# Fitting a nanobody to a polar reductase surface

How does a binder grip a surface that offers so few large hydrophobic side chains? This site, on 1-acylglycerone phosphate reductase from Sordariomycetes, is rich in serine, threonine and asparagine and includes a positively charged N-terminal segment. A binder that strips water from these groups has to offer hydrogen bonds and close packing in return.

The target sequence, which may be one domain of the enzyme: MNSLRKSVLITGCSAGGIGGALADAFHAKGYHVFATARNPSKVSPSLSSAANVTVLKLDVLSTESIAAAVESVKSQTGGGLDVLVNNSGGGYTLPALDVSIDESKKLFELNFWAPLTMLQAFAPLLIKTKGCIVNNSSVNAIAPMPLMSCSFLGQ

The starting nanobody: QVQLVESGGGLVQPGGSLRLSCAASGITYNIFLYGWYRQAPGKQRELVARSNFLGFSIYADSVKGRFTISRDNDKSTVYLQMNSLKPEDTAVYYCNIGWYVRGSGRFSDSWGQGTQVTVSS

The predicted pose of the binder on its target:
Amino acid sequence: MNSLRKSVLITGCSAGGIGGALADAFHAKGYHVFATARNPSKVSPSLSSAANVTVLKLDVLSTESIAAAVESVKSQTGGGLDVLVNNSGGGYTLPALDVSIDESKKLFELNFWAPLTMLQAFAPLLIKTKGCIVNNSSVNAIAPMPLMSCSFLGQ
Amino acid sequence: QVQLVESGGGLVQPGGSLRLSCAASGITYNIFLYGWYRQAPGKQRELVARSNFLGFSIYADSVKGRFTISRDNDKSTVYLQMNSLKPEDTAVYYCNIGWYVRGSGRFSDSWGQGTQVTVSS
Repeated sequence: MNSLRKSVLITGCSAGGIGGALADAFHAKGYHVFATARNPSKVSPSLSSAANVTVLKLDVLSTESIAAAVESVKSQTGGGLDVLVNNSGGGYTLPALDVSIDESKKLFELNFWAPLTMLQAFAPLLIKTKGCIVNNSSVNAIAPMPLMSCSFLGQ
Repeated sequence: QVQLVESGGGLVQPGGSLRLSCAASGITYNIFLYGWYRQAPGKQRELVARSNFLGFSIYADSVKGRFTISRDNDKSTVYLQMNSLKPEDTAVYYCNIGWYVRGSGRFSDSWGQGTQVTVSS
């Protein structure tokens, strides 16, 4: 009998990062993993070669890239996704004195607007499965979606 | 349940070619993930080639430029074209095919029983 697996999409899965480690953890738990990165060739060889892992290109700062990823997942899963992990936020901190206004705007786009854009785009797929969203944060905050919520790090 | 049957293996001389087929019964729609793995006696199973529904393919370094993975959704079949075969390609070759189960949104996969490829010097 073939096993039936829940699905997860994880942003920011380049090798050596937290996204890749999360992808490994969900894969070890029996999930089918959509491991996504702006450059798919930077996803680790172990994830790229694994059964039940799909590597997708996804630039969380591009609405066109997000829409393409949603359509790719939707067309293949029949419109569902069980977990979304927003992990693409910048891992970069500068003292306020060292950050230009233009750089600050780019950080806000990556760390605030991109996760919201991802949430809005994938919400229909998550609602269909009664799934959950995990937002990775440097302070381990949890940001539940109004219709459903999930805390990956606290539970 | 979905059954996978590999065929196309056999004995071939070095430098020769083989085309492996992996036919899936029970899948009526697109193959989502597909790959070929191999296992030589006394060794662990290793990736040969893997691809997805978008055509993003990964090949083992030892087979790049010689092997090509492909699929035919109308026949529910995955292929591995193996050219310029070497004695070190001798192994049992296994296919793995993954799909989403319509209506449930759940992912499933299956492994074939294996087909022997022998490249004799």

All structures and outcomes here reflect a model's view of the interface, and none comes from an experiment. Numbering is sequential along each chain and follows no antibody scheme. Each mutant is built on the baseline, the best design so far, and compared with it.

## CDR3, CDR1 and the target's N-terminal segment

Next to the baseline, the arginine 106 to lysine mutant is predicted to bind worse. The binder's Arg106 lies against target Leu4 and Lys6, offsetting the nearby like charge with a salt bridge to target Asp82. The mutant has no reliable pose to inspect, but lysine may keep the repulsion while reaching Asp82 less well.

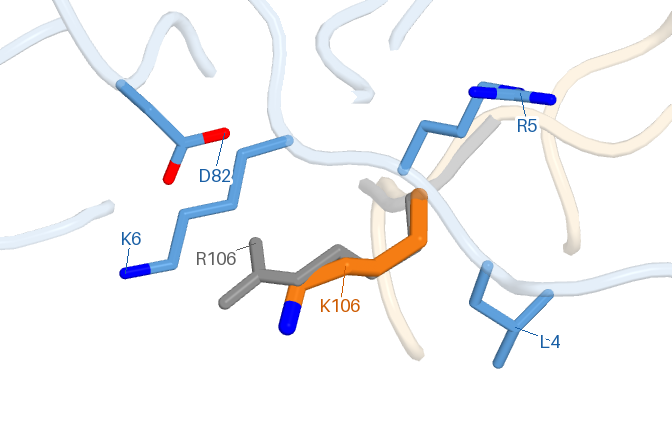
Arginine 106 to lysine near target Leu4, Arg5, Lys6 and Asp82, with the old side chain gray, the new one orange and the target blue. The close-ups each come from a single predicted structure, whose polar contacts are dashed; the discussion ignores those that don't recur across predictions.

The predicted effect on affinity of phenylalanine 32 to valine is beneficial. The binder's Phe32 touches target His32, Phe34, Thr54 and Gln76, whereas valine touches only Gln76, and a few contacts disappear elsewhere. The contacts do not explain the gain, though the ring may have been crowded. Val32 enters the baseline.

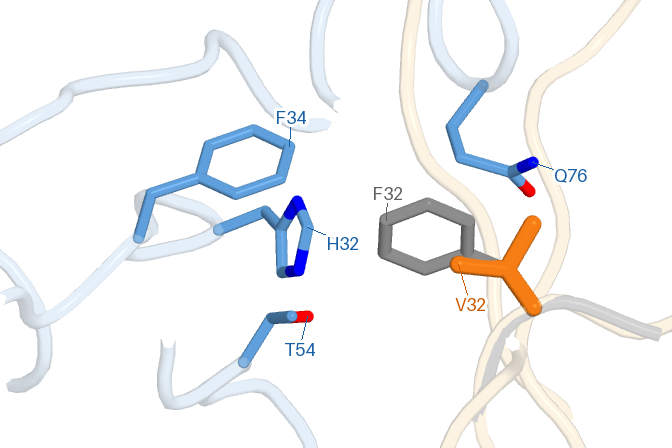
Phenylalanine 32 to valine beside target His32, Phe34, Thr54 and Gln76.

With arginine 106 and aspartate 109 both changed to tryptophan, predicted affinity drops sharply. The model cannot place this mutant with confidence. Two salt bridges are given up, from position 106 to target Asp82 and from 109 to target Arg5, and two bulky rings arrive. Either change could be responsible.

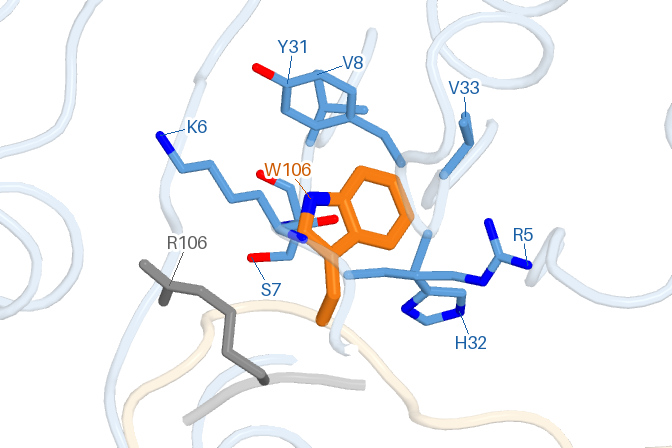
Arginine 106 to tryptophan, laid onto the earlier pose, near target Arg5, Lys6, Tyr31 and His32.

The serine 108 to lysine mutant is expected to bind about as well as the baseline. Serine only grazes the target's N-terminus, while the longer lysine rests on target Asn2 and Leu4. The added contact brings no clear benefit, so serine stays.

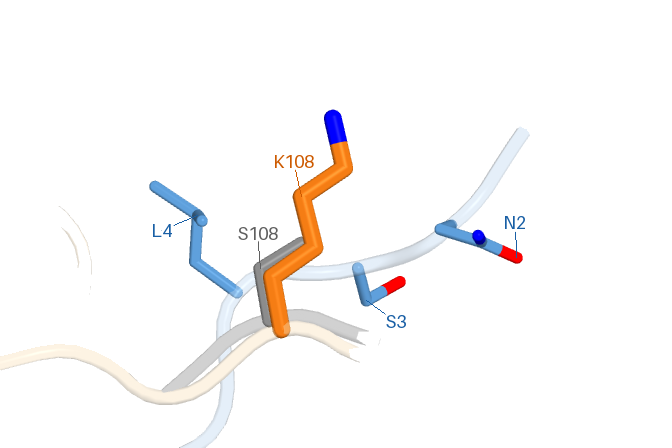
Serine 108 to lysine beside target Asn2, Ser3 and Leu4.

Changing serine 57 to asparagine and arginine 106 to leucine has a favorable predicted effect on affinity. Position 57 makes no lasting contact either way. Leucine keeps the packing against target Leu4, Arg5 and Lys6, shedding both the salt bridge and the repulsion. A moderately sized, uncharged side chain plausibly suits this positive stretch, although the two changes are not tested separately. Both are carried forward.

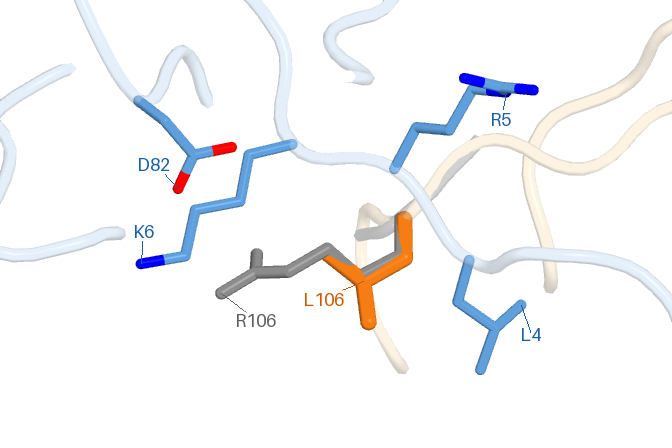
Arginine 106 to leucine near target Leu4, Arg5, Lys6 and Asp82.

## CDR2 and the neighboring loops

For phenylalanine 53 to serine with phenylalanine 56 to tyrosine, computed affinity goes up. Serine gives up the ring's contacts with target Ser72 and Gln76. Tyrosine still lies against target Pro40 and Val55 and adds a hydrogen bond to the Pro40 backbone. That bond may help, but the gain belongs to the pair, and both join the baseline.

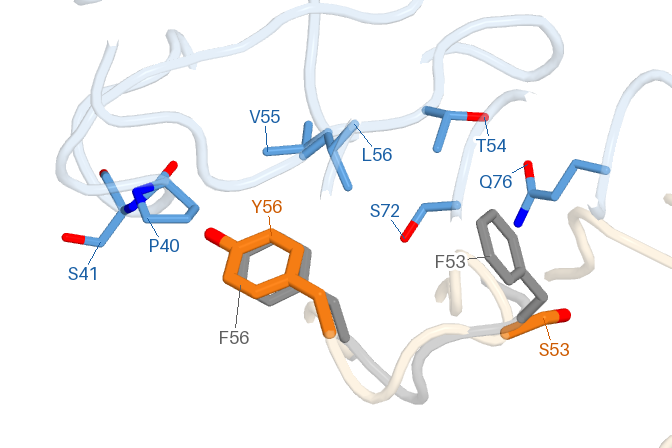
Phenylalanine 56 to tyrosine and phenylalanine 53 to serine, with target Pro40, Val55, Ser72 and Gln76.

Against this baseline, the mutant combining asparagine 30 to histidine and glycine 55 to aspartate is predicted to bind about equally well. Neither original residue holds a steady contact. Histidine finds a hydrogen bond to the backbone of target Ser75, while aspartate finds no partner. The binder's Tyr56 loses its bond to target Pro40, so gains and losses may cancel. Neither change is kept.

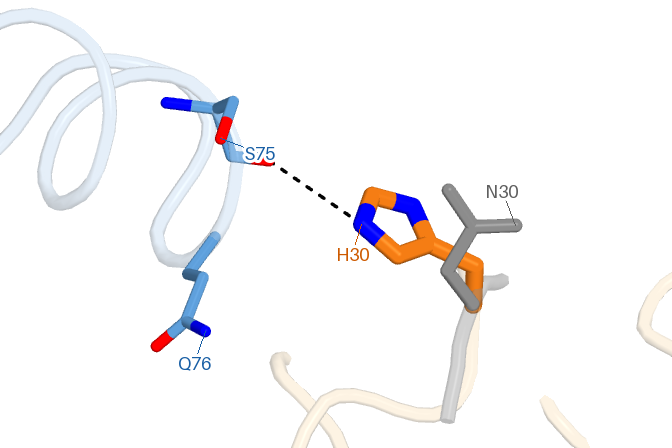
Asparagine 30 to histidine beside target Ser75 and Gln76.

The expected effect of valine 32 to tyrosine with phenylalanine 107 to isoleucine is strongly detrimental to affinity. In the baseline, Phe107 pairs its backbone with that of target Arg5 and packs against target Arg5, His32 and Asn52. No dependable pose emerges for the mutant. Losing that flat ring could be the cause, as could restoring a bulky one at binder position 32.

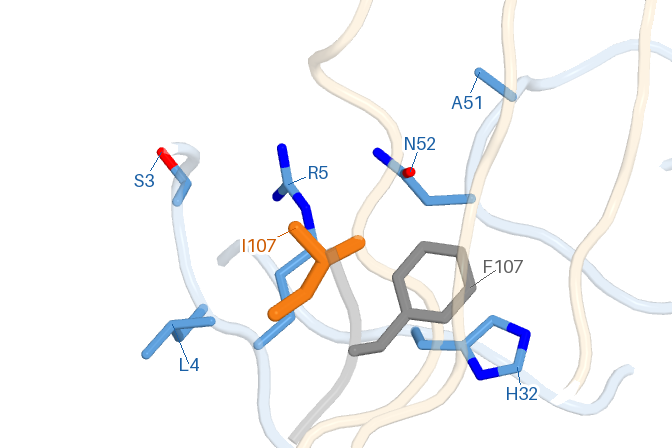
Phenylalanine 107 to isoleucine, laid onto the earlier pose, near target Arg5, His32 and Asn52.

With asparagine 52 to lysine and leucine 54 to isoleucine, predicted affinity falls steeply. The binder's Asn52 touches target Thr54 and hydrogen-bonds to target Gln76 and the Val55 backbone, while lysine holds no steady contact. Leu54 rests on target Ser72 and Gln76, but isoleucine merely brushes target Val55 and Leu56. The loop appears to lose its seat, perhaps because a long, charged side chain cannot replace a short amide against a strand.

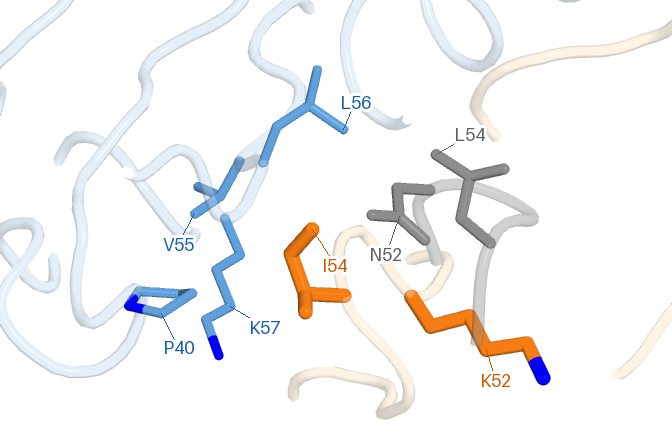
Leucine 54 to isoleucine and asparagine 52 to lysine, with the old binder laid onto the new pose, near target Pro40, Val55, Leu56 and Lys57.

## Along CDR3

Next to the baseline, the tyrosine 100 to serine mutant is predicted to bind far worse. Tyrosine hydrogen-bonds to target His32 and packs against His32, Gln76 and Thr77. Serine keeps Thr77 and bonds to the Gln76 backbone, but loses His32, and the binder's Asn52 also lets go. This single change suggests that the ring's reach matters, since a hydroxyl alone does not suffice.

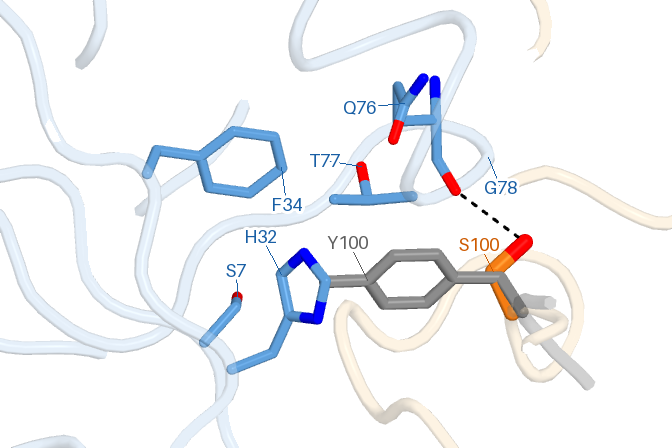
Tyrosine 100 to serine among target His32, Phe34, Gln76 and Thr77.

The predicted effect on affinity of tyrosine 56 to leucine with phenylalanine 107 to isoleucine is severely detrimental. The rings that meet target Pro40 and target His32 are both removed, and the pose becomes uncertain. Isoleucine 107 has now appeared in two large predicted losses, which casts suspicion on it without isolating it.

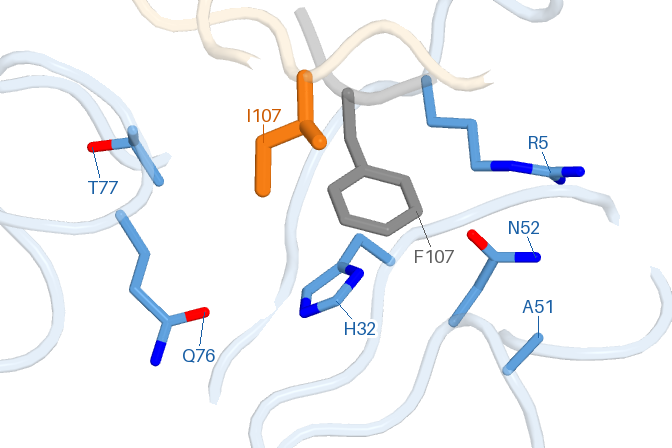
Phenylalanine 107 to isoleucine near target Arg5, His32 and Asn52.

For asparagine 96 to methionine with tryptophan 99 to leucine, computed affinity is far lower. Methionine firms up a glancing contact with target Ala51, while leucine loses tryptophan's faint touch on target Asn2. Elsewhere, the binder's Tyr56, Ser108 and Asp109 all lose hydrogen bonds. Residues that hardly meet the target may still shape the loop that does.

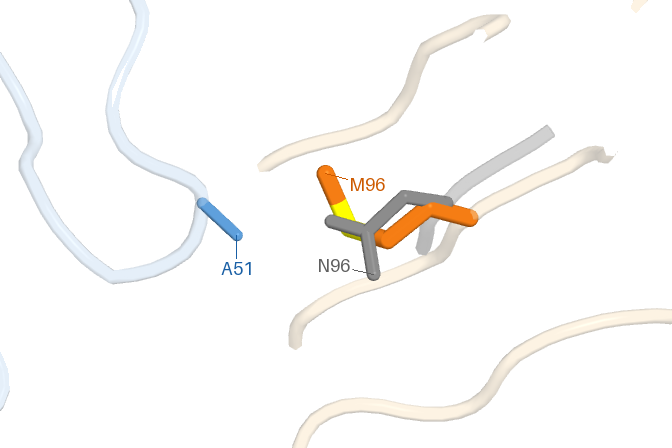
Asparagine 96 to methionine beside target Ala51.

The mutant carrying glycine 105 to arginine and serine 110 to proline is expected to bind much worse than the baseline. The original residues only skim target Thr77 and Asn2, respectively, and the mutant's placement is unreliable. Replacing glycine and introducing proline both restrict the backbone, so either might distort CDR3.

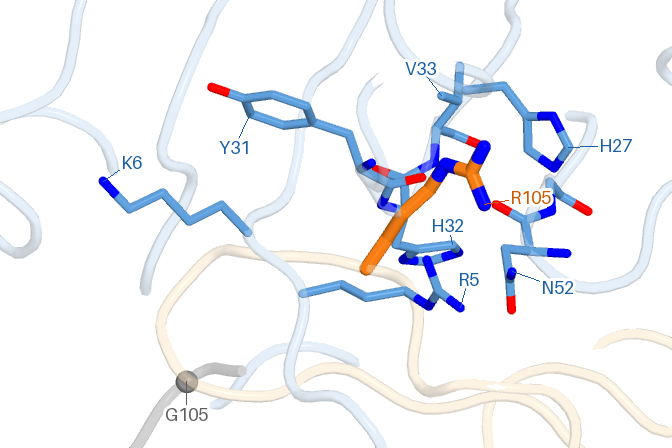
Glycine 105 to arginine, laid onto the earlier pose, near target Arg5, Lys6, Tyr31 and His32.

## Around the target's central strands

Changing tyrosine 56 to histidine has no clear predicted effect on affinity. Histidine loses the contacts with target Pro40 and Val55, while the binder's Arg50 gains hydrogen bonds to the backbone of target Ser48 and Val53. Those bonds also appear in much poorer mutants, so compensation is a doubtful explanation. Tyr56 stays, though its bond to Pro40 looks dispensable.

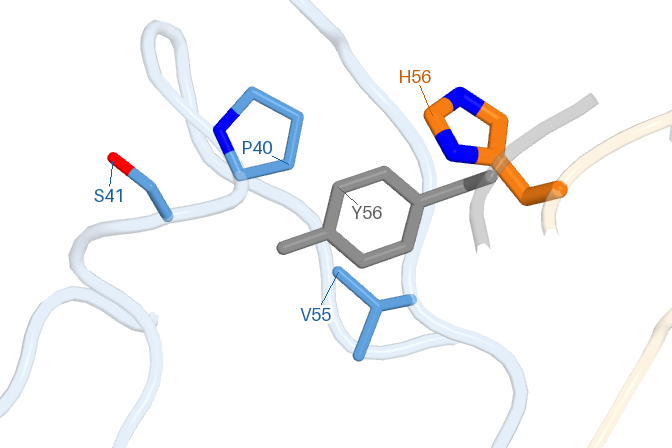
Tyrosine 56 to histidine near target Pro40, Ser41 and Val55.

With valine 32 to leucine and leucine 54 to phenylalanine, predicted affinity stays about level. Leucine adds contacts with target Phe34 and Thr54, and phenylalanine spreads over target Thr54, Leu56 and Ser72. Meanwhile, the binder's Asp109 loses its salt bridge to target Arg5, and Ser108 loses a hydrogen bond. Extra packing here may be paid for in CDR3, and the baseline stands.

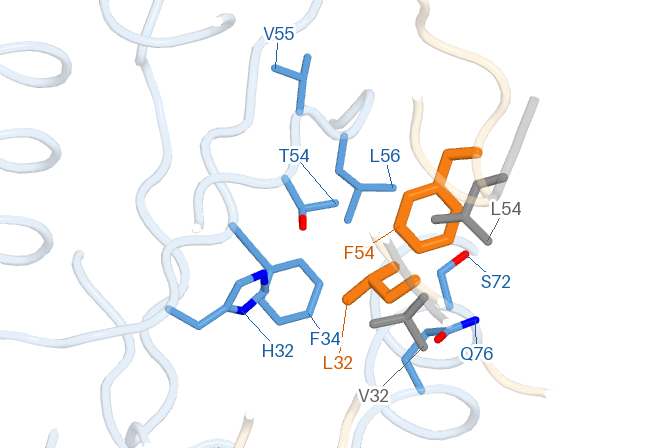
Leucine 54 to phenylalanine and valine 32 to leucine among target Phe34, Thr54, Leu56, Ser72 and Gln76.

Compared with the baseline, the mutant with asparagine 52 to serine and glycine 105 to tyrosine is predicted to bind far worse. The model finds no convincing pose. Serine may be too short to match asparagine's bond to the target Val55 backbone, or tyrosine may not fit where glycine sat. The two effects cannot be separated.

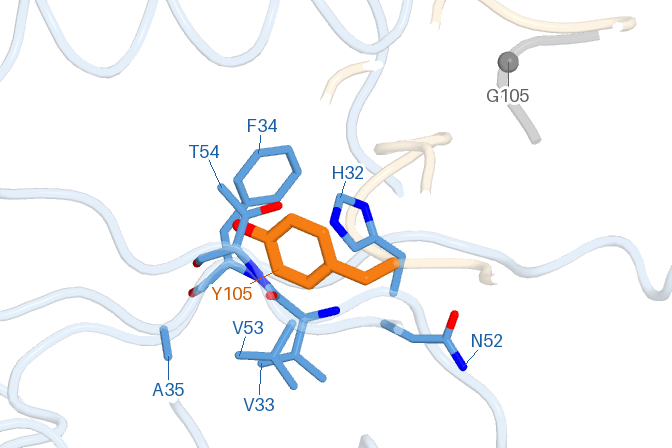
Glycine 105 to tyrosine, laid onto the earlier pose, near target His32, Phe34, Asn52 and Thr54.

## The whole interface

The best design combines phenylalanine 32 to valine, phenylalanine 53 to serine, phenylalanine 56 to tyrosine, serine 57 to asparagine and arginine 106 to leucine. It is predicted to bind far better than the starting nanobody, although its modelled interface is only moderately confident.

Its sequence: QVQLVESGGGLVQPGGSLRLSCAASGITYNIVLYGWYRQAPGKQRELVARSNSLGYNIYADSVKGRFTISRDNDKSTVYLQMNSLKPEDTAVYYCNIGWYVRGSGLFSDSWGQGTQVTVSS

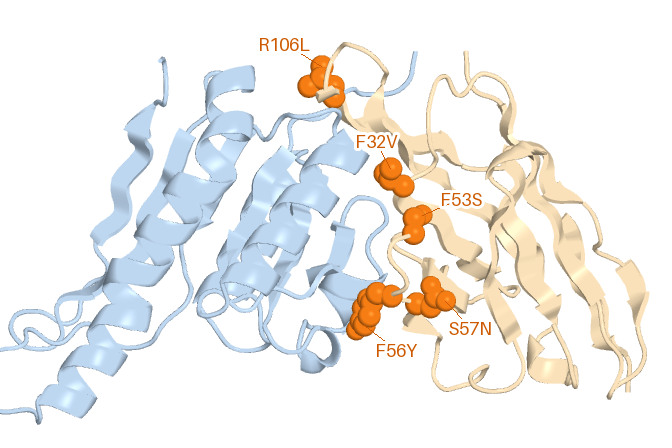
The final complex, with the target pale blue, the binder pale orange and side chains that differ from the start as orange spheres.

The predictions favor a CDR3 that runs along the target's N-terminal segment, with uncharged Leu106 beside target Lys6, Phe107 bonded backbone to backbone with target Arg5, and Asp109 meeting that arginine's charge. The best support for a single side chain is for Tyr100, whose ring and hydroxyl engage target His32. The case for a ring at 107 rests on paired changes.

In CDR2, they favor the short amide of Asn52 against the target Val55 backbone and Leu54 against target Ser72 and Gln76. Position 56 accepts tyrosine or histidine, and binder position 32 suits a compact aliphatic residue. The binder's Leu33, Tyr37, Leu47, Arg50 and Ile58 cover target residues 48 to 54, but remain untested.

The predictions argue against lysine at 106 and serine at 100. Less directly, they warn against replacing the binder's Asn52, Gly105 or Phe107, or reworking the residues that may shape CDR3. On this surface, adding contacts does not by itself improve predicted binding.